# Designing a nanobody against a Methylobacterium Hpt domain

The target was an Hpt domain-containing protein from an unclassified Methylobacterium.

Target sequence: MPDRPSSEEVSLQAVEDHPIYDSDTLAELEVMFGRSHLMDLLSRLKVEIGSRLNGSASDRATLGHDAHTLLSVSGSLGFTDLSRRCFEIERACLRGEDLAAPLHAARMAAAGAIRAITDLETQG

Starting nanobody, numbered sequentially along the chain: QVQLQESGGGLVQAGGSLRLSCAASGGTFIIVIMAWFRQAPGKAREFAAGIDLFFAGTDYEDSVKGRFTISRDNAKNTMYLQMNSLKPEDTAVYYCAALVTRLDEDPFDFKLERYWGKGTQVTVSS

Co-folded model of the target and the binder:
């Protein structure tokens, strides 16, 4: 299996030089809760990403609430890039700013997080 | 510094019920996950029940499913474990555990801190 992701995905991650998730954070959670329960929590995050970001949001208040929830849970689980993008959505919602760029960035980070969680679920 | 205080343990006959409480105090924090672990004599500490505070999701070990119910009173920063239909094999020290984060000046500075209570004894007599 090749170790080279597509150049667009690698370029975005390589430009920031940050992993999609913080391995030290997940290791600490695994020590406390065990691998089975950590994977359940990550699986739940994956579902929530899909329902809160990949749906059609027609209303800024709803999107802002969903972004705030994802900001907190993703950041706490070590998915810092997704957390940052969700903060940008929440901020734009609160300030009445354009949502196109922050929403696109968040959906890209969400796709990366979902792939990473899926890979973690199969590695163990 | 966050402190966890368990209460509600004691001696109960098989088939009986107990309600454990865990109160969190000690500053400004956001609780990510709270859980009950238990340690029977001579055994490792094992997860019993947990609740995540983002989605109100609950999780239980199979041996307690249907008998134990975890809940939280957010206004009091207190988690509860309702234990019904208790069996002698539920005898253990029950520990409250919490994973918390501080939301200070920077919303991206997530520092997870793990806290354990001192434990409360539950003894189920046959």
């Amino acid at each position: 299996m090749p170790d080279r992701p597509s150049s667009e995905e690698v370029s975005l991650q390589a430009v920031e030089d940050h992993p999609i998730y913080d391995s030290d954070t997940l290791a600490e959670l695994e020590v406390m809760f065990g691998r089975s329960h950590l994977m359940d929590l990550l699986s739940r995050l994956k579902v929530e990403i899909g329902s809160r970001l990949n749906g059609s949001a027609s209303d800024r208040a709803t999107l802002g609430h969903d972004a705030h929830t994802l900001l907190s849970v993703s950041g706490s689980l070590g998915f810092t890039d997704l957390s940052r993008r969700c903060f940008e959505i929440e901020r734009a919602c609160l300030r009445g700013e354009d949502l196109a760029a922050p929403l696109h960035a968040a959906r890209m980070a969400a796709a990366g997080a979902i792939r990473a969680i899926t890979d973690l679920e199969t590695q163990g | 510094q966050v402190q966890l205080q368990e209460s509600g343990g004691g001696l109960v006959q098989a088939g009986g019920s107990l309600r454990l409480s865990c109160a969190a105090s000690g500053g400004t924090f956001i609780i990510v996950i709270m859980a009950w672990f238990r340690q029977a004599p001579g055994k490792a500490r094992e997860f019993a029940a947990g609740i995540d505070l983002f989605f109100a999701g609950t999780d239980y070990e199979d041996s307690v499913k249907g008998r134990f119910t975890i809940s939280r009173d957010n206004a009091k920063n207190t988690m509860y474990l309702q234990m019904n239909s208790l069996k002698p094999e539920d005898t253990a020290v029950y520990y409250c555990a919490a994973l918390v984060t501080r939301l200070d000046e920077d919303p991206f500075d997530f520092k997870l801190e793990r806290y354990w209570g001192k434990g409360t004894q539950v003894t189920v007599s046959s």

All structures and binding effects here were computed by modelling and scoring the interfaces, not measured.

## The CDR2 aromatic at position 55

The first variant, D52Y/F55Y, ranked worse than the starting design. The binder's F55 had lain against target R44, E48, T69 and V73, while its D52 grazed target L41. The tyrosines added bulk, but no reliable pose emerged to show which was at fault.

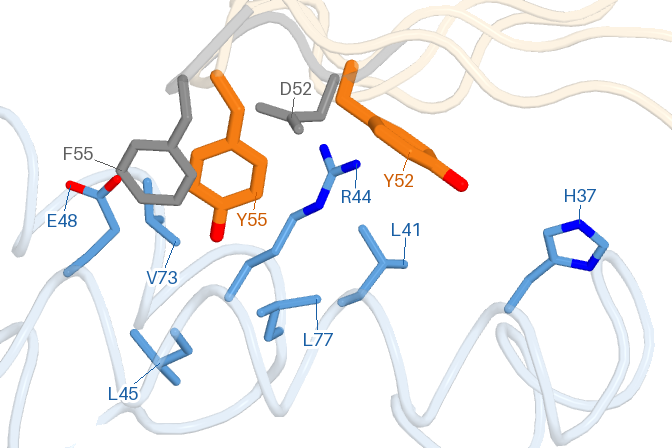
F55Y and D52Y near target L41, R44, E48 and V73, with old side chains gray, new ones orange and target residues blue. The close-ups each come from a single predicted structure, whose polar contacts are dashed; the discussion ignores those that don't recur across predictions.

F55R alone was also expected to hurt binding, and its pose was uncertain. Arginine might have paired with target E48, but it removed a ring from beside V73 and brought positive charge toward R44. The site may prefer an aromatic face.

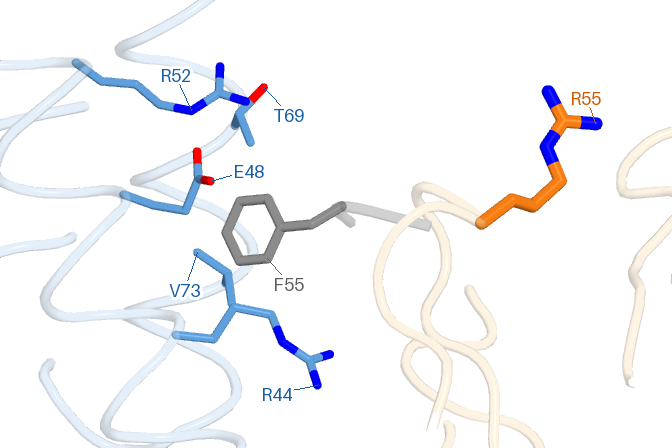
F55R laid onto the earlier pose, with target R44, E48 and V73.

## Around target S76 and the neighboring helices

G57A/F110M was inferior by the score. The binder's G57 had only brushed target R44, whereas F110 in CDR3 covered target S72 and G75. A flat ring may suit that small-residue surface better than flexible methionine, though neither change was isolated and the placement was unclear.

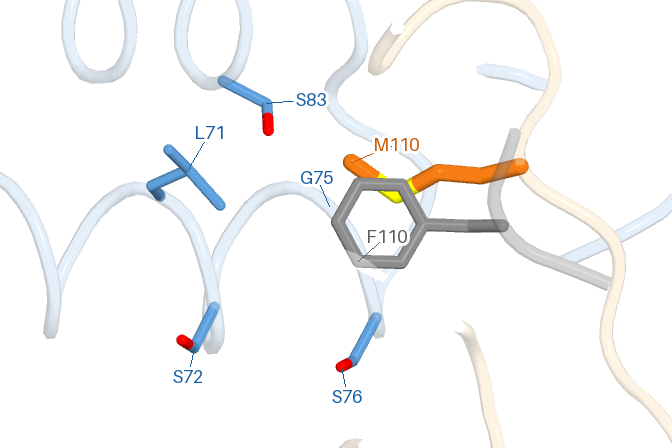
F110M beside target S72, G75 and S76.

The next variant, V32H/F108V, ranked worse. In CDR1, V32 had rested on target S76, and in CDR3, F108 had met target R84 and F87. Histidine added size and polarity, and valine gave up aromatic reach. Without a dependable model, either could have mattered.

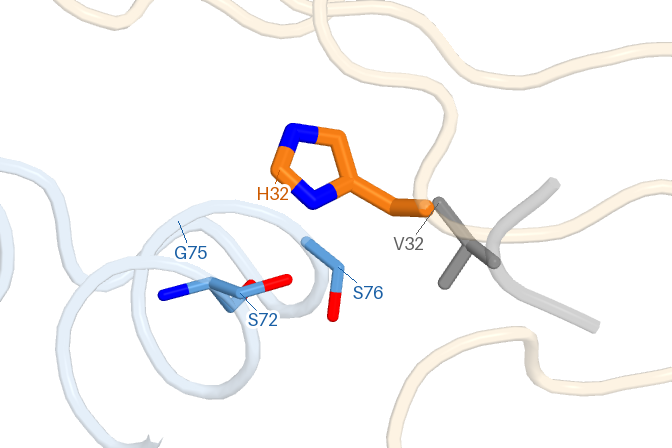
V32H near target S72, G75 and S76.

F54I/F55R/L112M/R114G was expected to hurt and yielded no trustworthy pose. It removed the CDR2 rings that met target V73, altered the leucine against target L29 and S76, and eliminated the salt bridge from binder R114 to target E28.

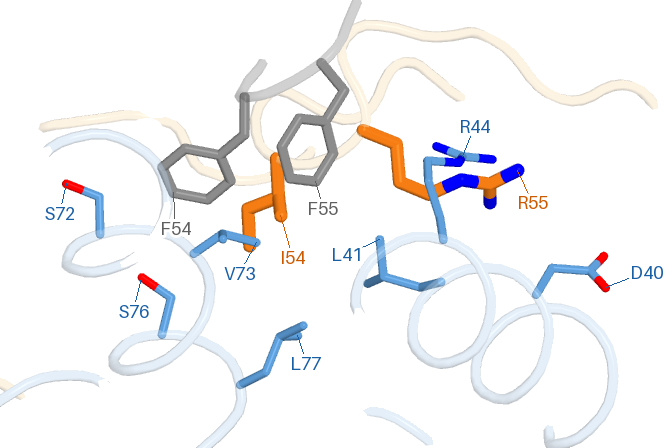
F55R and F54I laid onto the earlier pose, near target R44, V73 and S76.

A35G/G57Y/L99K/L112Y likewise ranked worse, with its placement unresolved. Binder A35 and G57 had made only glancing contact, but L99 had nestled against target L29, M32 and F33, and L112 also met L29. Lysine in that oily patch was one plausible cost.

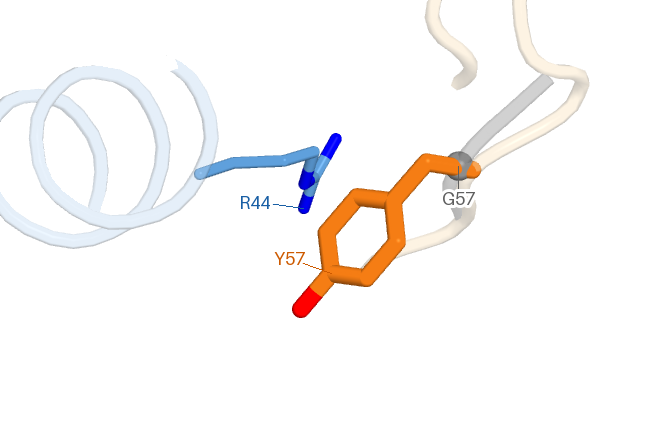
G57Y laid onto the earlier pose beside target R44.

## Target H37 and the flanking loops

D59P/T101S was superior by the score and became the running best. Binder D59 had hydrogen-bonded to target H37 but sat close to the similarly charged D40. Proline kept a nonpolar contact with H37, so relief from repulsion may have outweighed the lost bond. Position 101 went from grazing target S76 to having no steady contact, and binder F54 lost touch with target S72.

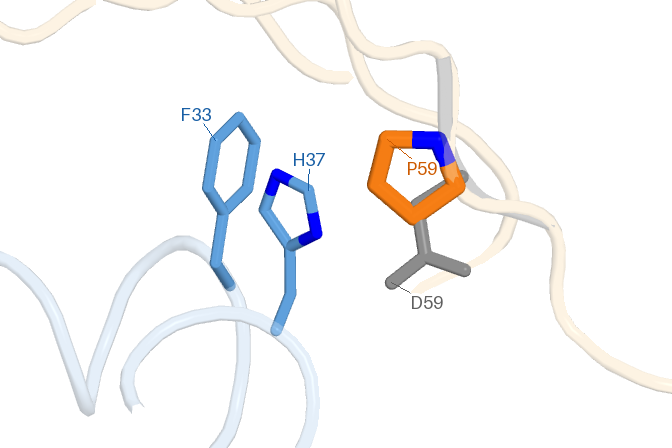
D59P near target F33 and H37, with the old binder laid onto the new pose.

Built on that design, F55W/P59V/A97E/F110L ranked far worse and could not be placed reliably. Binder F55, P59 and F110 had contacted the target around R44, H37 and G75, respectively. A97E put a charge where alanine had met target M32, a possible penalty that the other changes obscured.

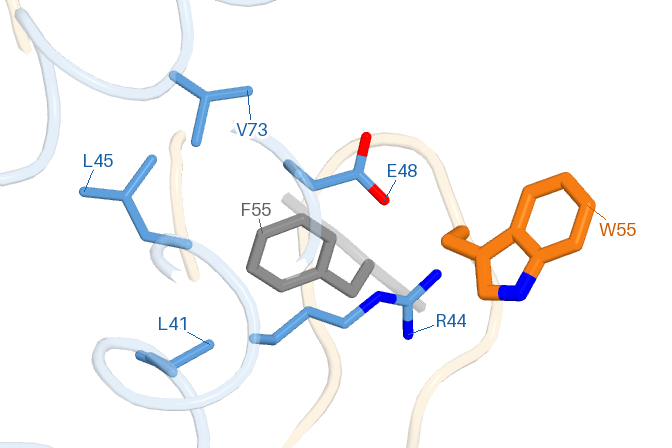
F55W laid onto the earlier pose among target L41, R44, L45, E48 and V73.

By itself, F110E was expected to hurt. Phenylalanine had sat against target G75, while glutamate merely skimmed L71, S72, G75 and S76. The acid probably lost the ring's broad contact without finding a charged partner.

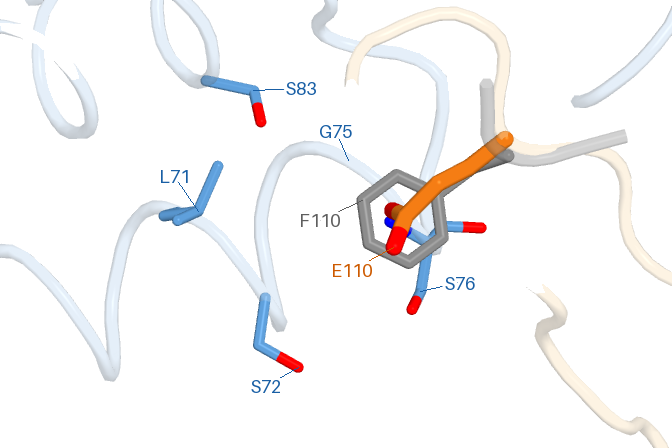
F110E beside target L71, S72, G75 and S76.

G50V was far inferior by the score. This CDR2 glycine had lain just within reach of target F33. No convincing pose remained, but a branched side chain may have crowded the interface or distorted the loop.

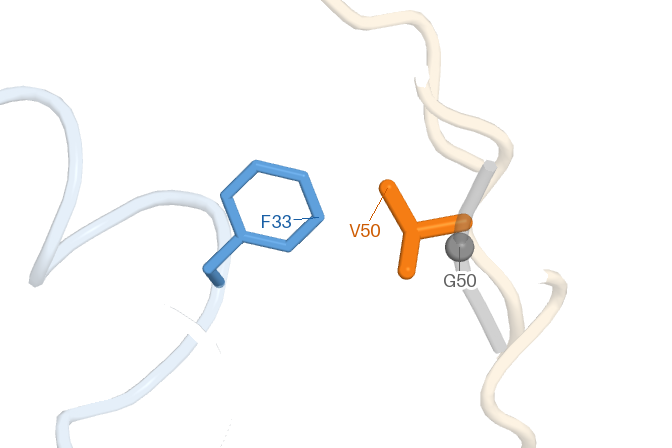
G50V next to target F33.

D52W/F55Y/A98M/L99K also ranked far worse, leaving the pose in doubt. In the running best, binder D52 touched target F33 and L41 and hydrogen-bonded to H37, an arrangement tryptophan might disrupt. Methionine enlarged a residue that had grazed target M32, and lysine again displaced L99 from the patch around L29 and M32.

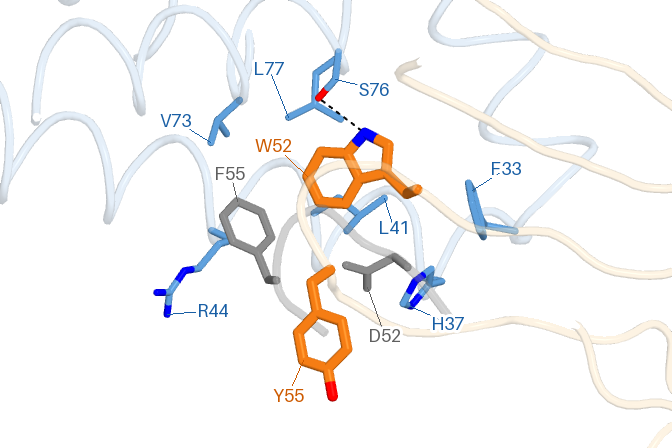
D52W and F55Y near target F33, H37, L41, R44 and V73.

With P59D/F110E, the design ranked far worse and had no dependable pose. The changes replaced the side chains resting on target H37 and G75 with acids. F110E alone had cost less, which suggested that restoring aspartate near target D40 added a penalty.

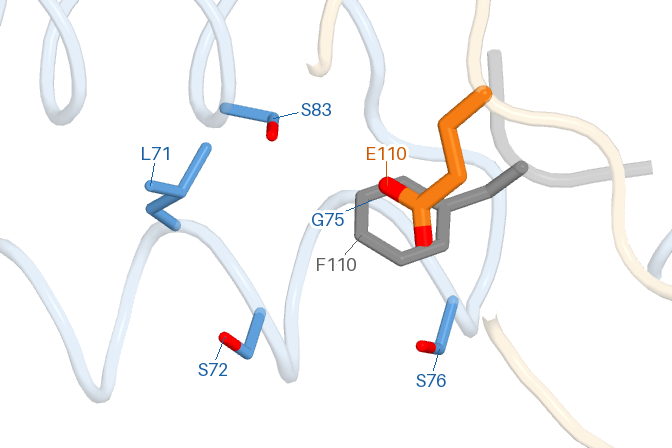
F110E with target L71, S72, G75, S76 and S83.

## CDR3 near target F87

P107I was expected to help, and this variant became the running best. Proline had contacted target L71 and F87, yet isoleucine had no consistent partner. Binder S101, however, now lay against target S76 and hydrogen-bonded to it. Removing proline's backbone constraint may have let CDR3 settle differently.

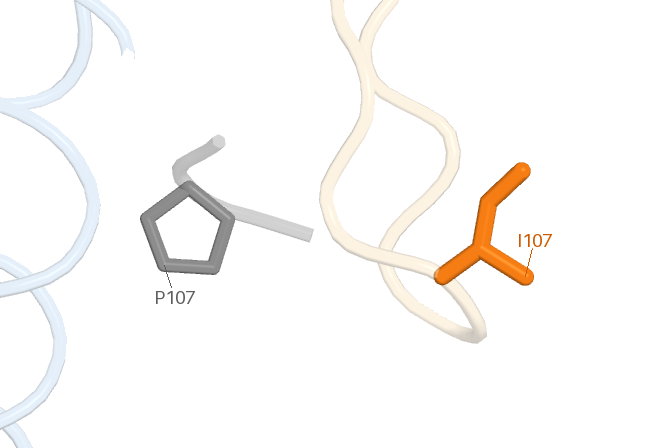
P107I, with the old binder laid onto the new pose and no target residue close enough to draw.

## CDR2 along target D40 and R44

G57Y on its own ranked far worse. Where glycine had made no steady contact, tyrosine lay against target D40 and R44 and hydrogen-bonded to D40. Meanwhile, binder L99 lost contact with target M32. The ring may have shifted the binder, though the contacts did not explain so large a drop.

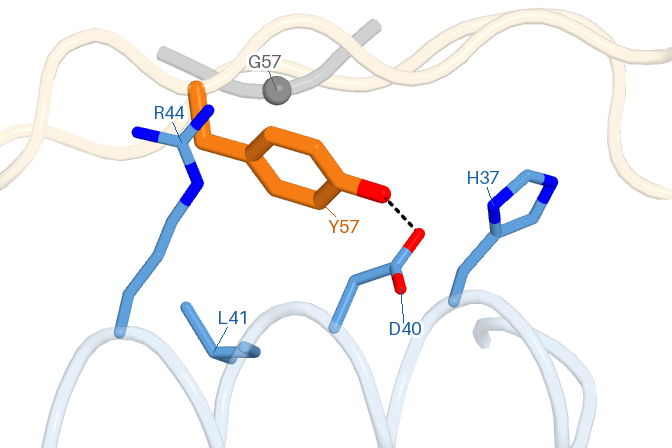
G57Y near target H37, D40, L41 and R44.

M34S/L53A/F55W/G57Y ranked far better and became the running best. Binder W55 kept phenylalanine's contacts with target L41, R44, L45, E48 and V73, reached L77, and hydrogen-bonded to E48, as an indole NH can. Binder Y57 now spread across target F33, H37, D40, L41 and R44, hydrogen-bonding to H37 and D40.

Binder M34 and L53 had lacked steady contacts. Their replacements did little directly, with S34 just brushing target M32 and F33, but being smaller they may have let the rings settle. Elsewhere, binder V32 and F110 gained contact with target S76, and I107 with F87, while S101 let go of S76 and F108 of S83. Since G57Y alone had fared badly, the gain depended on at least one accompanying change.

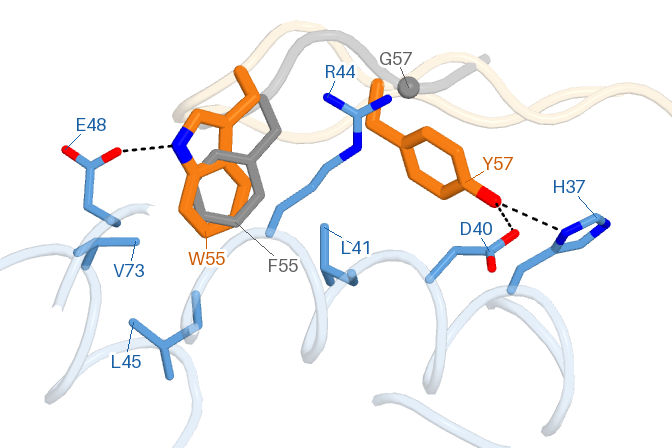
F55W and G57Y among target H37, D40, L41, R44, L45, E48 and V73.

## What this target wants from a binder

The best design carried M34S/L53A/F55W/G57Y/D59P/T101S/P107I. It ranked far better than the start, with a confidently predicted interface.

Final sequence: QVQLQESGGGLVQAGGSLRLSCAASGGTFIIVISAWFRQAPGKAREFAAGIDAFWAYTPYEDSVKGRFTISRDNAKNTMYLQMNSLKPEDTAVYYCAALVSRLDEDIFDFKLERYWGKGTQVTVSS

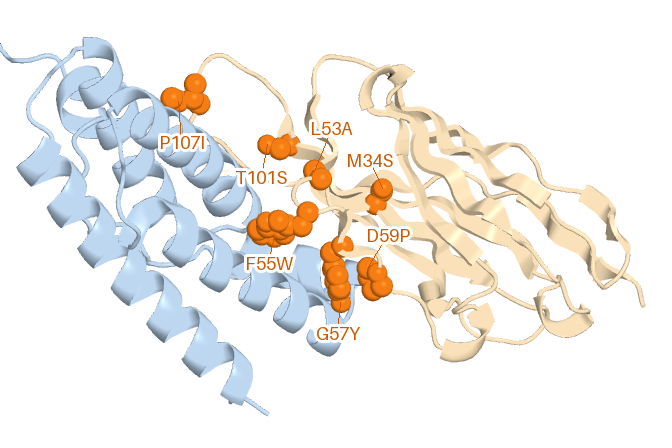
The final complex, with the target pale blue, the binder pale orange and changed side chains as orange spheres.

The predictions favor an aromatic CDR2, with F54 against target S72, V73 and S76, and W55 between L41 and V73, bonded to E48. Y57 beside target H37 and D40 was favored only together with S34, A53 and W55. Position 59 appears to suit proline over an acid.

The target's L29, M32 and F33 patch was covered by nonpolar binder residues, including I33, F37, F47, A97, L99 and L112, with R114 pairing with target E28 at its edge. In CDR3, the preferred model kept F108 on target R84 and F87 and F110 over G75, and had isoleucine in place of proline at 107.

The clearest things to avoid are valine at binder position 50, arginine at 55, glutamate at 110 and Y57 without its companions. Large rings at 52 and charges at 97 or 99 also look unfavorable, though they were tested only in combination.